Scientist: This site poses a mixed problem. Greasy side chains lie on the target's helices among acids and bases, so a binder must bury oily surface without stranding a charge or setting like charges together. The target is the TfoX C-terminal domain-containing protein from Alphaproteobacteria, perhaps one domain of it, and the binder is a nanobody. Residue numbers simply run along each chain, not by an antibody scheme.
Target sequence: MPSPVSTIRNLGPAMEAAFARVDINSAEELRDLGADAAYARLLENGQRPHFIGYYVIVMGLQGRPWNDCKGEEKKALRKRFDALKAAHMDVGLSELEKILDEIGVRR
Starting nanobody: EVQLQESGGGLVQAGGSLRLSCAASGSTISSKTLGWYRQAPGKQREVVAVINSDGRAGYVDSVKGRFTISRDNAKNTVYLQMNSLKPEDTAVYYCNVIRIRVPYYIEWGKGTLVTVSS

Here is the predicted structure of the unmutated complex.
């Protein structure tokens, strides 16, 4: 029986709802994807980027409290977060939808 | 689950042509919507072309008439023919599988660099 996302440390109902909107519906699915692939999916679907919201997921998947994120580890996570934003934020969903409409693809 | 590997990038003079290929593995592409995105230096990734499972294709305005997306389902491969290349086409090009129902879900290839010299 799949476990809710909210059974992962640091993750609550709001994060569970956010992941459900992008078809991540269990802790097992989230663990299989990993933090960065899961966060990329949130960004591609319009999630506003928030650094603390990102590293809460990273730490939670490691079973660690979010406030353990300090020093060099936090700097490394900032770099990962910035890379995710650069690659996945604002992937032009409105332009994609325009093209799909022009060619008549049912959604 | 699908793995996407682009090839065919390189350096080309303005006015020239390149053909990009994208080999898919781990899943068949025949029922899937496929696309190409690109990312120029200092810019966000942008859609270039989309082809649905029935072969209908669409393009961003800046490449219409110059670029053609096609698919070969038997070879599990998608192509981008790029003609009349311009320096502003310089970018890393990414092959995609696109889930077009909300939530949107884009599978990304590793990218291939296209440089168009003036």
């Amino acid at each position: 029986m799949p476990s809710p996302v909210s059974t992962i440390r640091n993750l609550g109902p709001a994060m569970e709802a956010a992941f459900a909107r992008v078809d991540i519906n269990s802790a097992e699915e989230l663990r299989d994807l990993g933090a960065d692939a899961a966060y990329a999916r949130l960004l591609e679907n319009g999630q506003r980027p928030h650094f603390i919201g990102y590293y809460v997921i990273v730490m939670g998947l490691q079973g660690r409290p979010w406030n353990d994120c300090k020093g060099e580890e936090k700097k490394a996570l900032r770099k990962r977060f910035d890379a995710l934003k650069a690659a996945h934020m604002d992937v032009g969903l409105s332009e994609l939808e325009k093209i799909l409409d022009e060619i008549g693809v049912r959604r | 689950e699908v793995q996407l590997q682009e090839s065919g990038g390189g350096l080309v003079q303005a006015g020239g042509s390149l053909r990009l290929s994208c080999a898919a593995s781990g899943s068949t592409i025949s029922s899937k919507t496929l696309g190409w995105y690109r990312q120029a230096p200092g810019k966000q990734r942008e859609v270039v072309a989309v082809i649905n499972s029935d072969g209908r294709a669409g393009y961003v305005d800046s490449v219409k008439g110059r670029f053609t997306i096609s698919r070969d389902n038997a070879k599990n491969t998608v192509y981008l023919q790029m003609n009349s290349l311009k320096p502003e086409d310089t970018a890393v090009y990414y092959c995609n599988v696109i889930r077009i129902r909300v939530p949107y879900y884009i599978e990304w290839g590793k990218g291939t660099l296209v440089t168009v010299s003036s």

Colleague: One caution first. The structures are models, and every effect on binding is a computed call, drawn from how a structure prediction model scored the interface, with nothing measured. In the starting model, the binder's third loop (CDR3) lies against the target's V22, D23, R41 and N45 and its helix around L93, L96 and L100. The second loop (CDR2) reaches the target's I99, I103 and V105, and framework residues add contacts around A87 and V91.

Scientist: Start in CDR2. After R56N with A57T, does the binder bind the target more or less avidly?

Colleague: Less avidly, by prediction, so the starting design stays the running best. R56's side chain hydrogen-bonds to the backbone of the target's I103 and G104, while A57 only grazes I103. The variant has no reliably modelled position, so its new contacts can't be read. Asparagine is shorter and uncharged, and may not replace arginine's reach, though the paired A57T clouds the blame.

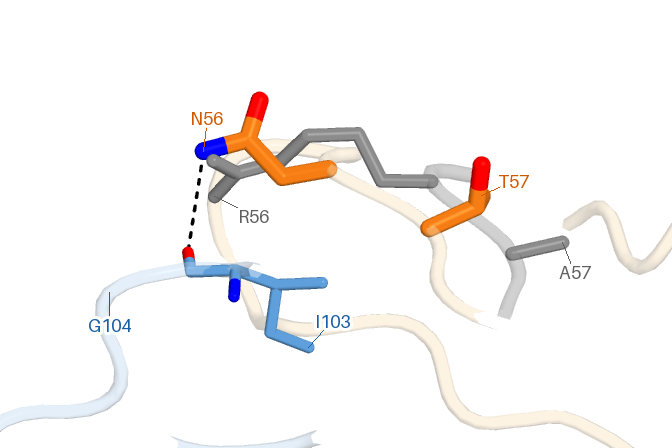
Close-up of R56N and A57T, with the old side chains gray, the new ones orange, and the target's I103 and G104 blue. Dashes in these pictures mark polar contacts in a single prediction; only those that persist from model to model count as bonds in the text.

Scientist: I'm tempted to drop I100L plus Y104E, both in CDR3, from the panel. Would that mean missing a better binder?

Colleague: No, drop it; predicted binding declines. The binder's I100 packs against the target's L100 and V105. Y104 covers L93 and E97, hydrogen-bonds to E97, and makes a backbone hydrogen bond to N45. The model doesn't settle on a dependable placement for the variant. A likely problem is E104's negative charge near the target's E97, but the two replacements can't be separated.

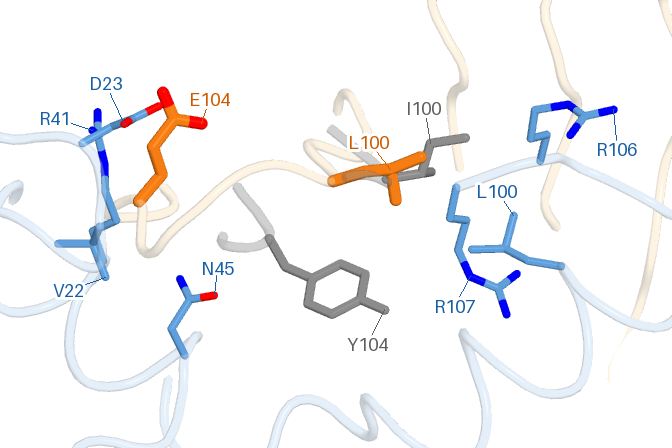
Close-up of I100L and Y104E laid onto the earlier design's pose, with target residues including L100, N45 and D23.

Scientist: Would I98L with I106F, again in CDR3, be a gain or a loss for binding to the target?

Colleague: A gain, as modelled, and both replacements carry forward. I106 merely brushes the target's E44 and V91; F106 packs firmly on E44 and L96. At 98, contact moves from the target's L96 to its L100. The binder's D61 and K64 lose their salt bridges to K98 and E102, while N52 gains a side-chain hydrogen bond to the backbone of I103. Phenylalanine's larger greasy surface probably helps, but the pair shares the credit.

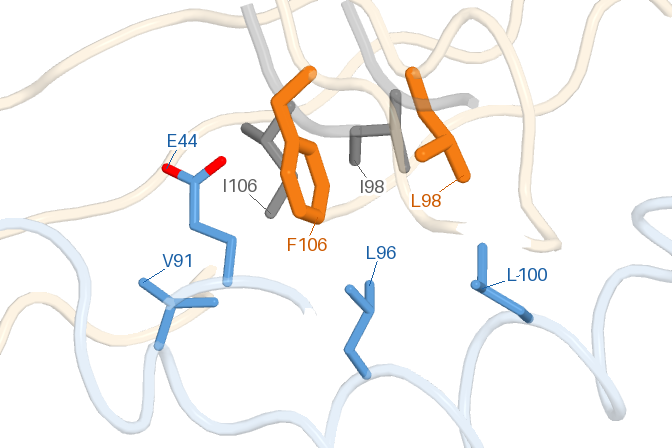
Close-up of I106F and I98L, with the target's E44, V91, L96 and L100.

Scientist: Would the I100V, P103I variant outcompete the running best for the target?

Colleague: Yes, plausibly it would, on the predictions, and it becomes the running best. I100 has lost its steady contacts in the current model, whereas V100 packs on the target's V105 and R107. P103 touches V22; I103 covers both V22 and R41. Nearby, V102 gains a backbone hydrogen bond to R107, and Y104 now packs there too. N52 gives up its packing on I103 and V105. The added greasy contact at 103 fits the gain, without proving which replacement matters more.

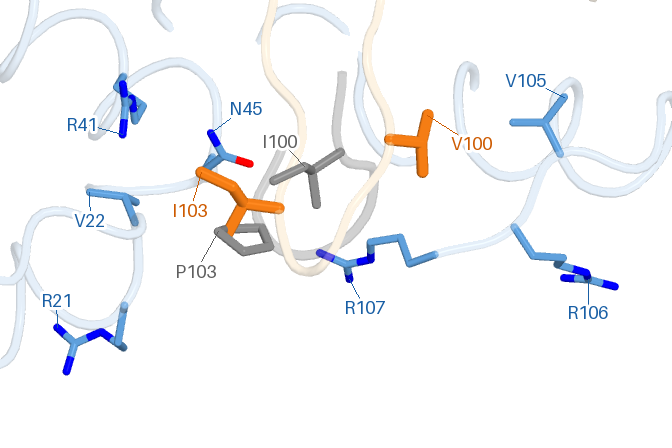
Close-up of P103I and I100V, with the target's V22, R41, V105 and R107 among the residues drawn.

Scientist: I'm planning to introduce A57T and Y104R. What happens to binding?

Colleague: Predicted binding drops sharply, so neither is kept. Before the change, Y104 packs on the target's L93, E97, L100 and R107, with a hydrogen bond to E97 and a backbone one to N45. A57 only skims I103. No trustworthy pose emerges for the variant. Arginine could pair with E97, but it gives up the aromatic ring that covers this patch, as glutamate did. That is a plausible reason, with A57T still a confounder.

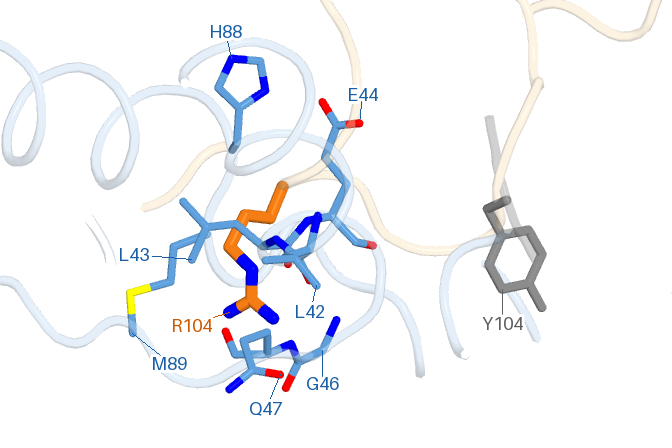
Close-up of Y104R laid onto the earlier design's pose, with target residues including E44, H88 and M89.

Scientist: After R101G and F106I, does the binder bind the target more or less avidly?

Colleague: Far less avidly, it is predicted, and the running best stands. F106 packs on the target's E44, V91 and L96; I106 holds nothing steadily. At 101, arginine barely meets R107, and glycine does little more. The whole binder shifts, losing Q39's side-chain hydrogen bond to the backbone of A86 and R45's packing on A87. Isoleucine's smaller surface may leave the 106 patch poorly filled, though R101G changed too.

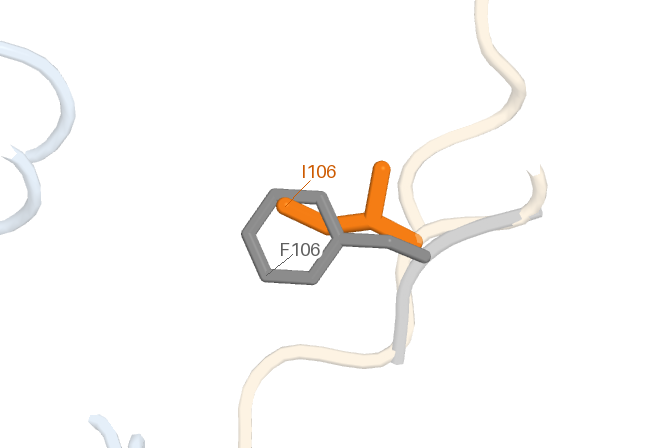
Close-up of F106I, with the old binder laid onto the new pose and no target residue close enough to be drawn.

Scientist: I'm tempted to drop I103N with F106L from the panel. Would that mean missing a better binder?

Colleague: No, drop it; the computed loss is large. N103's side chain does find a hydrogen bond to the backbone of the target's R21, and it packs on N45, but I103's contacts with V22 and R41 go. L106 keeps only E44, where F106 also covered V91 and L96. One polar bond probably doesn't repay so much lost greasy contact across the two positions.

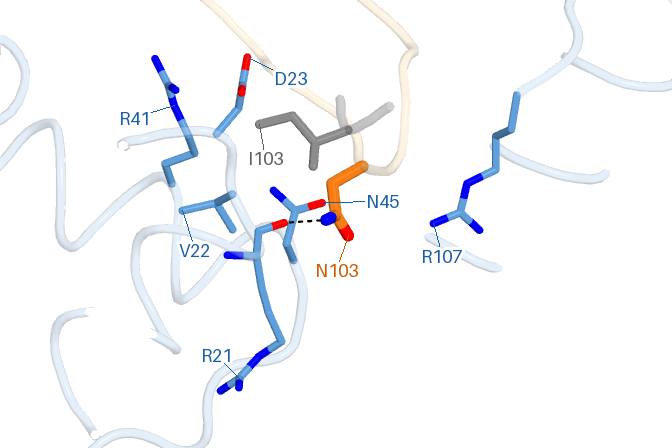
Close-up of I103N, with the target's R21, V22, R41 and N45 among the residues drawn.

Scientist: Would Y59R, in CDR2, together with I103L be a gain or a loss for binding to the target?

Colleague: A large loss, by the model's reckoning, so both are set aside. Residue 59 scarcely meets the target's I99 either way. L103 trades V22 and R41 for R107, and the binder moves as a whole: Q39 loses its bond to A86, R45 its packing on A87, and V100 its contact with V105. Leucine is as greasy as isoleucine, so perhaps its different shape suits the spot less well. Y59R may also contribute.

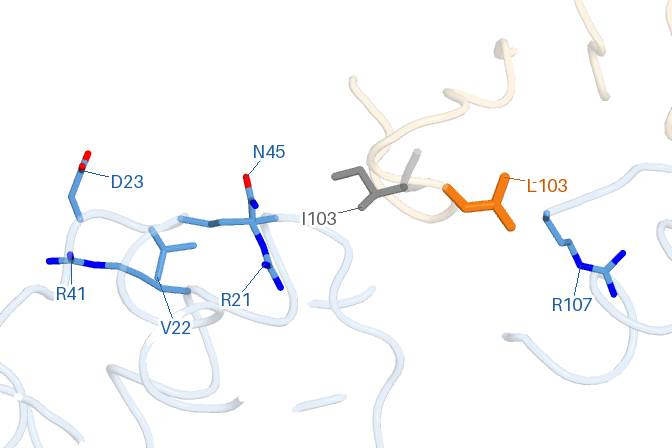
Close-up of I103L, with the target's V22, R41, N45 and R107 among the residues drawn.

Scientist: Would the N52F, V100Y variant outcompete the running best for the target?

Colleague: No, plausibly it would lose, and badly. N52, in CDR2, uses its side chain to hydrogen-bond to the backbone of the target's I103. V100 packs on V105 and R107. The variant's placement is too uncertain to show what replaces those contacts. Both new side chains are much bulkier, which may be more than these spots can hold. The running best is unchanged.

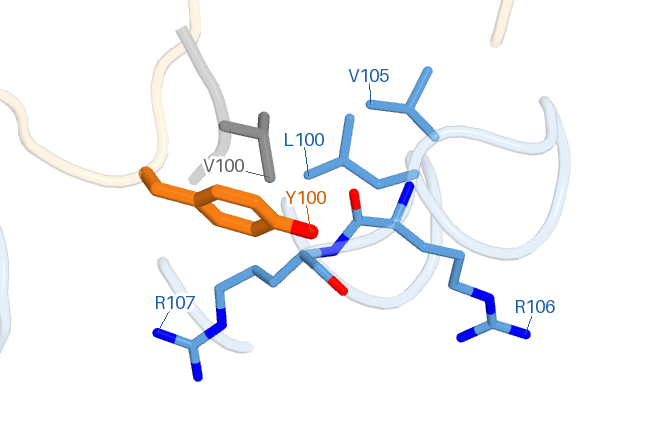
Close-up of V100Y laid onto the earlier design's pose, with the target's L100, V105, R106 and R107.

Scientist: I'm planning to introduce I103E and Y105G. What happens to binding?

Colleague: It decreases greatly in the predictions, so the design stays as it was. I103 rests on the target's V22 and R41, while Y105 hydrogen-bonds to D23 and also packs on R41. The modelled pose of the variant can't be relied on. Glycine has no side chain to cover R41, and glutamate puts a charge beside greasy V22. Either could hurt.

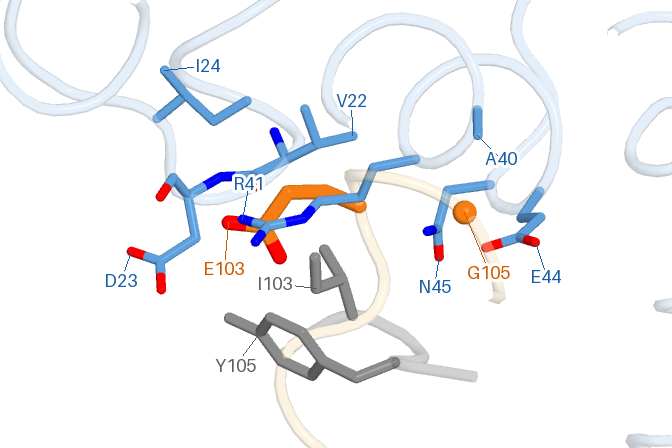
Close-up of I103E and Y105G laid onto the earlier design's pose, with target residues including V22, D23 and R41.

Scientist: After Y105F with F106L, does the binder bind the target more or less avidly?

Colleague: Much less avidly, on the computed ranking, and neither is adopted. The binder shifts. F105 leaves D23 and R41 for H88, V91 and L96, taking over part of the surface that F106 had covered, and L106 only grazes A87. Q39 and R45 again lose their contacts with A86 and A87. Leucine lacks the ring that fills the 106 patch, a likely but unisolated cause.

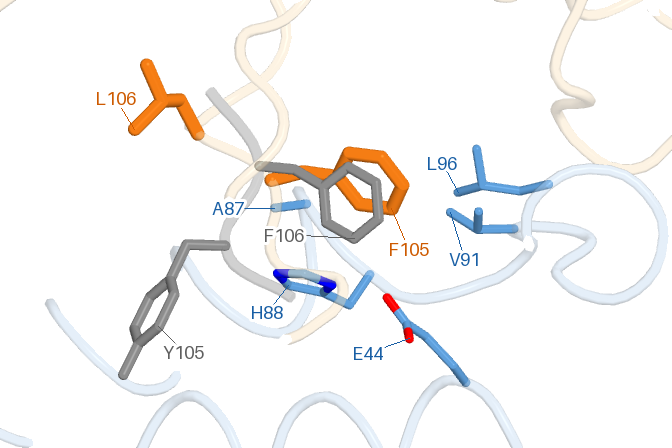
Close-up of Y105F and F106L, with the old binder laid onto the new pose and the target's E44, A87, H88, V91 and L96.

Scientist: I'm tempted to drop L98I plus R101K from the panel. Would that mean missing a better binder?

Colleague: Yes, keep it; it is predicted to bind better, and it becomes the running best. The replaced positions don't explain why: I98 keeps the target's L96 but gives up L100, and K101 grazes R107 just as arginine did. The gains lie in the framework. Y37 and R45 form side-chain hydrogen bonds to the backbone of V91 and A87, and V60 packs on E95. A better-seated binder would fit that pattern.

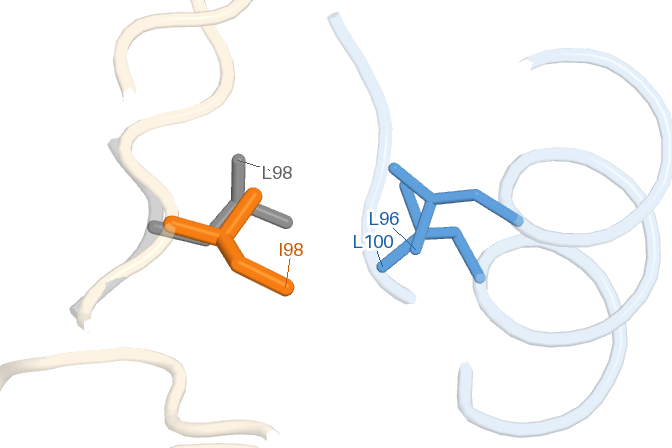
Close-up of L98I, with the target's L96 and L100.

Scientist: Would N52Y with R56M, both in CDR2, be a gain or a loss for binding to the target?

Colleague: A heavy loss, as predicted, so CDR2 stays unchanged. N52 and R56 each hydrogen-bond through the side chain to the backbone of the target's I103, and each packs on it. The variant gets no dependable pose. Methionine can't make such a bond, and tyrosine may be too large for 52, as phenylalanine may have been.

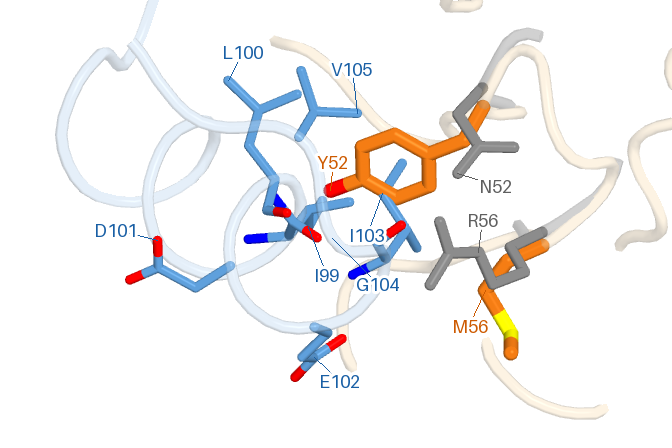
Close-up of N52Y and R56M laid onto the earlier design's pose, with target residues including I99, I103 and V105.

Scientist: Would the I98Y, K101D variant outcompete the running best for the target?

Colleague: No, plausibly it would lose by a wide margin. Y98 packs on both L96 and L100 of the target, more than I98 manages, and D101 gains a backbone hydrogen bond to R48. Yet the binder shifts, and Y37's contacts with V91 and Q39's bond to A86 vanish. Tyrosine's extra bulk may force that move, though K101D could share the blame. The running best holds.

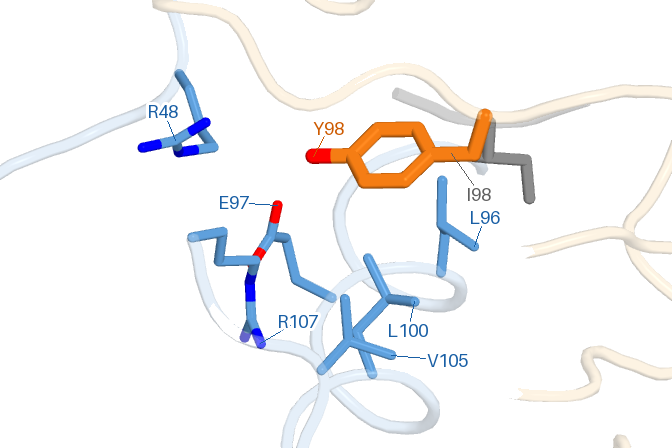
Close-up of I98Y, with the old binder laid onto the new pose and target residues including R48, L96 and L100.

Scientist: I'm planning to introduce T33F, in the first loop (CDR1), and N52Y. What happens to binding?

Colleague: Predicted binding falls steeply, so both are left out. T33 only skims the target's L100 and V105, while N52 holds the backbone of I103. Again the variant can't be placed with confidence. Two large rings in place of small side chains may crowd this area, but the model can't show which one does the harm.

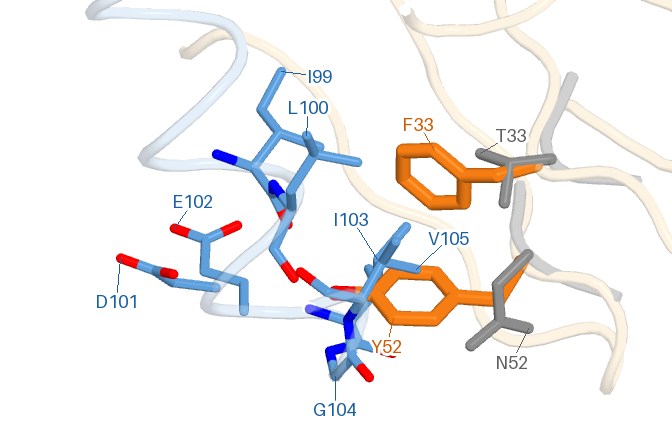
Close-up of N52Y and T33F laid onto the earlier design's pose, with target residues including L100, I103 and V105.

Scientist: After V100E and K101Y, does the binder bind the target more or less avidly?

Colleague: Far less avidly, the model suggests, and the running best remains. V100 packs on the target's V105 and R107, and K101 lightly touches R107. No firm pose is available for the replacements. Glutamate might attract R107, but it also sets a charge against greasy V105, which is a plausible cost. K101Y leaves the cause open.

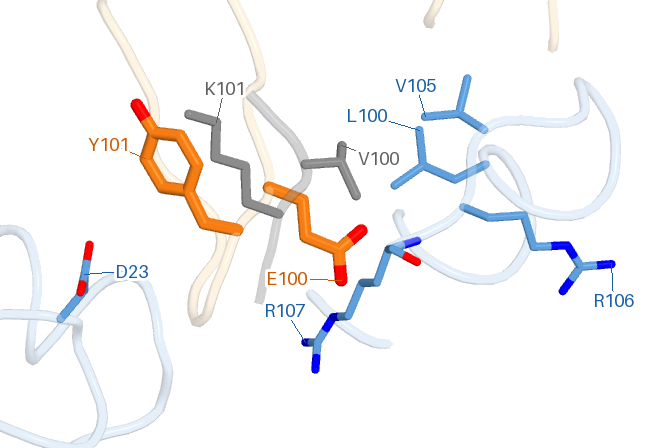
Close-up of V100E and K101Y laid onto the earlier design's pose, with target residues including D23, V105 and R107.

Scientist: I'm tempted to drop T33L with G58E from the panel. Would that mean missing a better binder?

Colleague: No, drop it; the predicted decline is large. L33 still makes only light contact. E58, in CDR2, packs on the target's E102 and I103, which puts two negative charges close together. The binder shifts, and Y37, Q39 and R45 lose their hydrogen bonds to the backbone of V91, A86 and A87. Repulsion from E102 is a reasonable suspect.

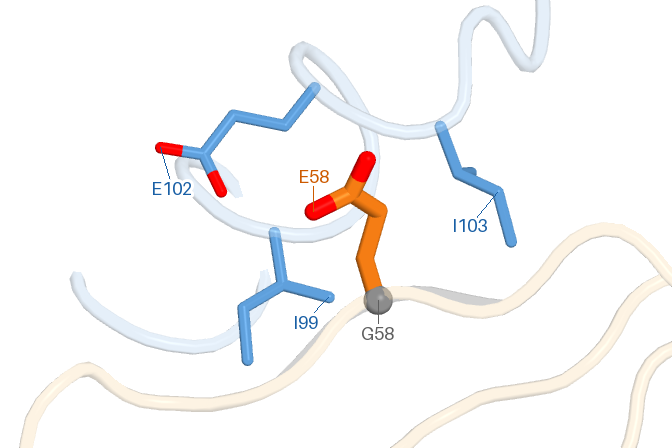
Close-up of G58E, with the old binder laid onto the new pose and the target's I99, E102 and I103.

Scientist: Would A57V plus V100Q be a gain or a loss for binding to the target?

Colleague: A loss, computationally, though a milder one than the last few. V57 grazes I103 just as alanine does. Q100 only brushes the target's L100, V105 and R107, where V100 packs properly on the latter two. Y37's bond to V91 and Y104's packing on R107 also go. A polar side chain probably suits the greasy part of this spot less well. Neither replacement is kept.

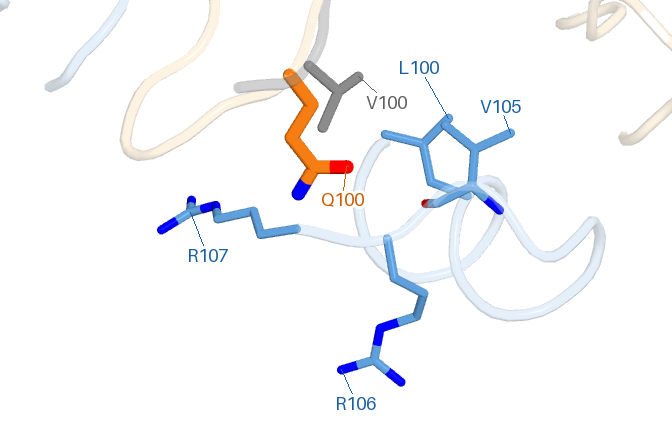
Close-up of V100Q, with the target's L100, V105, R106 and R107.

Scientist: Would the V102Y, Y105I variant outcompete the running best for the target?

Colleague: Yes, plausibly it would, as modelled, so both replacements are carried forward. Y102 keeps the backbone hydrogen bond to the target's R107 and adds side-chain hydrogen bonds to the backbone of A20 and D23. I105 still packs on R41 but gives up tyrosine's bond to D23, while K101 now forms a salt bridge there. Y37 loses V91, and I103 loses R41. The new polar contacts around D23 may outweigh those losses, though the pair can't be split.

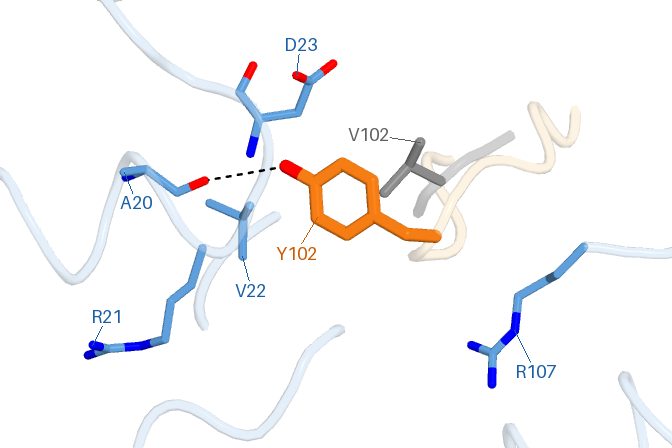
Close-up of V102Y, with the target's A20, R21, V22, D23 and R107.

Scientist: Where does that leave the design?

Colleague: That variant is the overall best, predicted to bind far better than the start. It differs at six CDR3 positions: V100, K101, Y102, I103, I105 and F106. Position 98 went to leucine and back to isoleucine.
Final nanobody: EVQLQESGGGLVQAGGSLRLSCAASGSTISSKTLGWYRQAPGKQREVVAVINSDGRAGYVDSVKGRFTISRDNAKNTVYLQMNSLKPEDTAVYYCNVIRVKYIYIFEWGKGTLVTVSS

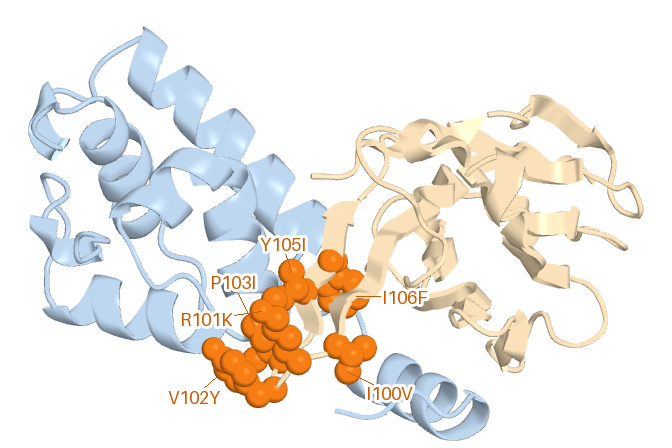
The whole final complex, with the target pale blue, the binder pale orange, and the side chains that differ from the start shown as orange spheres.

Scientist: So what does this target want from a binder?

Colleague: The predictions favor a greasy CDR3 with a few well-placed polar contacts. Since every variant changed two positions, each lesson is provisional.

At 106, they favor phenylalanine over the target's E44, V91 and L96; isoleucine and leucine fare worse in their pairs. At 103, isoleucine beside V22 looks best, with asparagine, leucine and glutamate all in losing variants. At 104, keep the tyrosine, whose ring covers L93, L96, L100 and R107; neither charge is tolerated. At 100, a compact valine suits V105 and R107 better than tyrosine, glutamate or glutamine seem to.

Position 98 accepts leucine or isoleucine, but tyrosine appears in a losing pair. Position 105 can be isoleucine against R41, while glycine and phenylalanine do poorly in company. Y102 and K101 supply polar contacts around D23.

In CDR2, keep N52 and R56 near the target's I103, and avoid large rings at 52. In the framework, preserve Q39 and R45 against A86 and A87. Q39's bond disappears in every variant whose binder shifts, and all of those are predicted to be far worse.

Above all, avoid a negative charge near E97 or E102, and don't judge a replacement by its own contacts alone. Y98 gains contact, yet its variant loses the wider fit.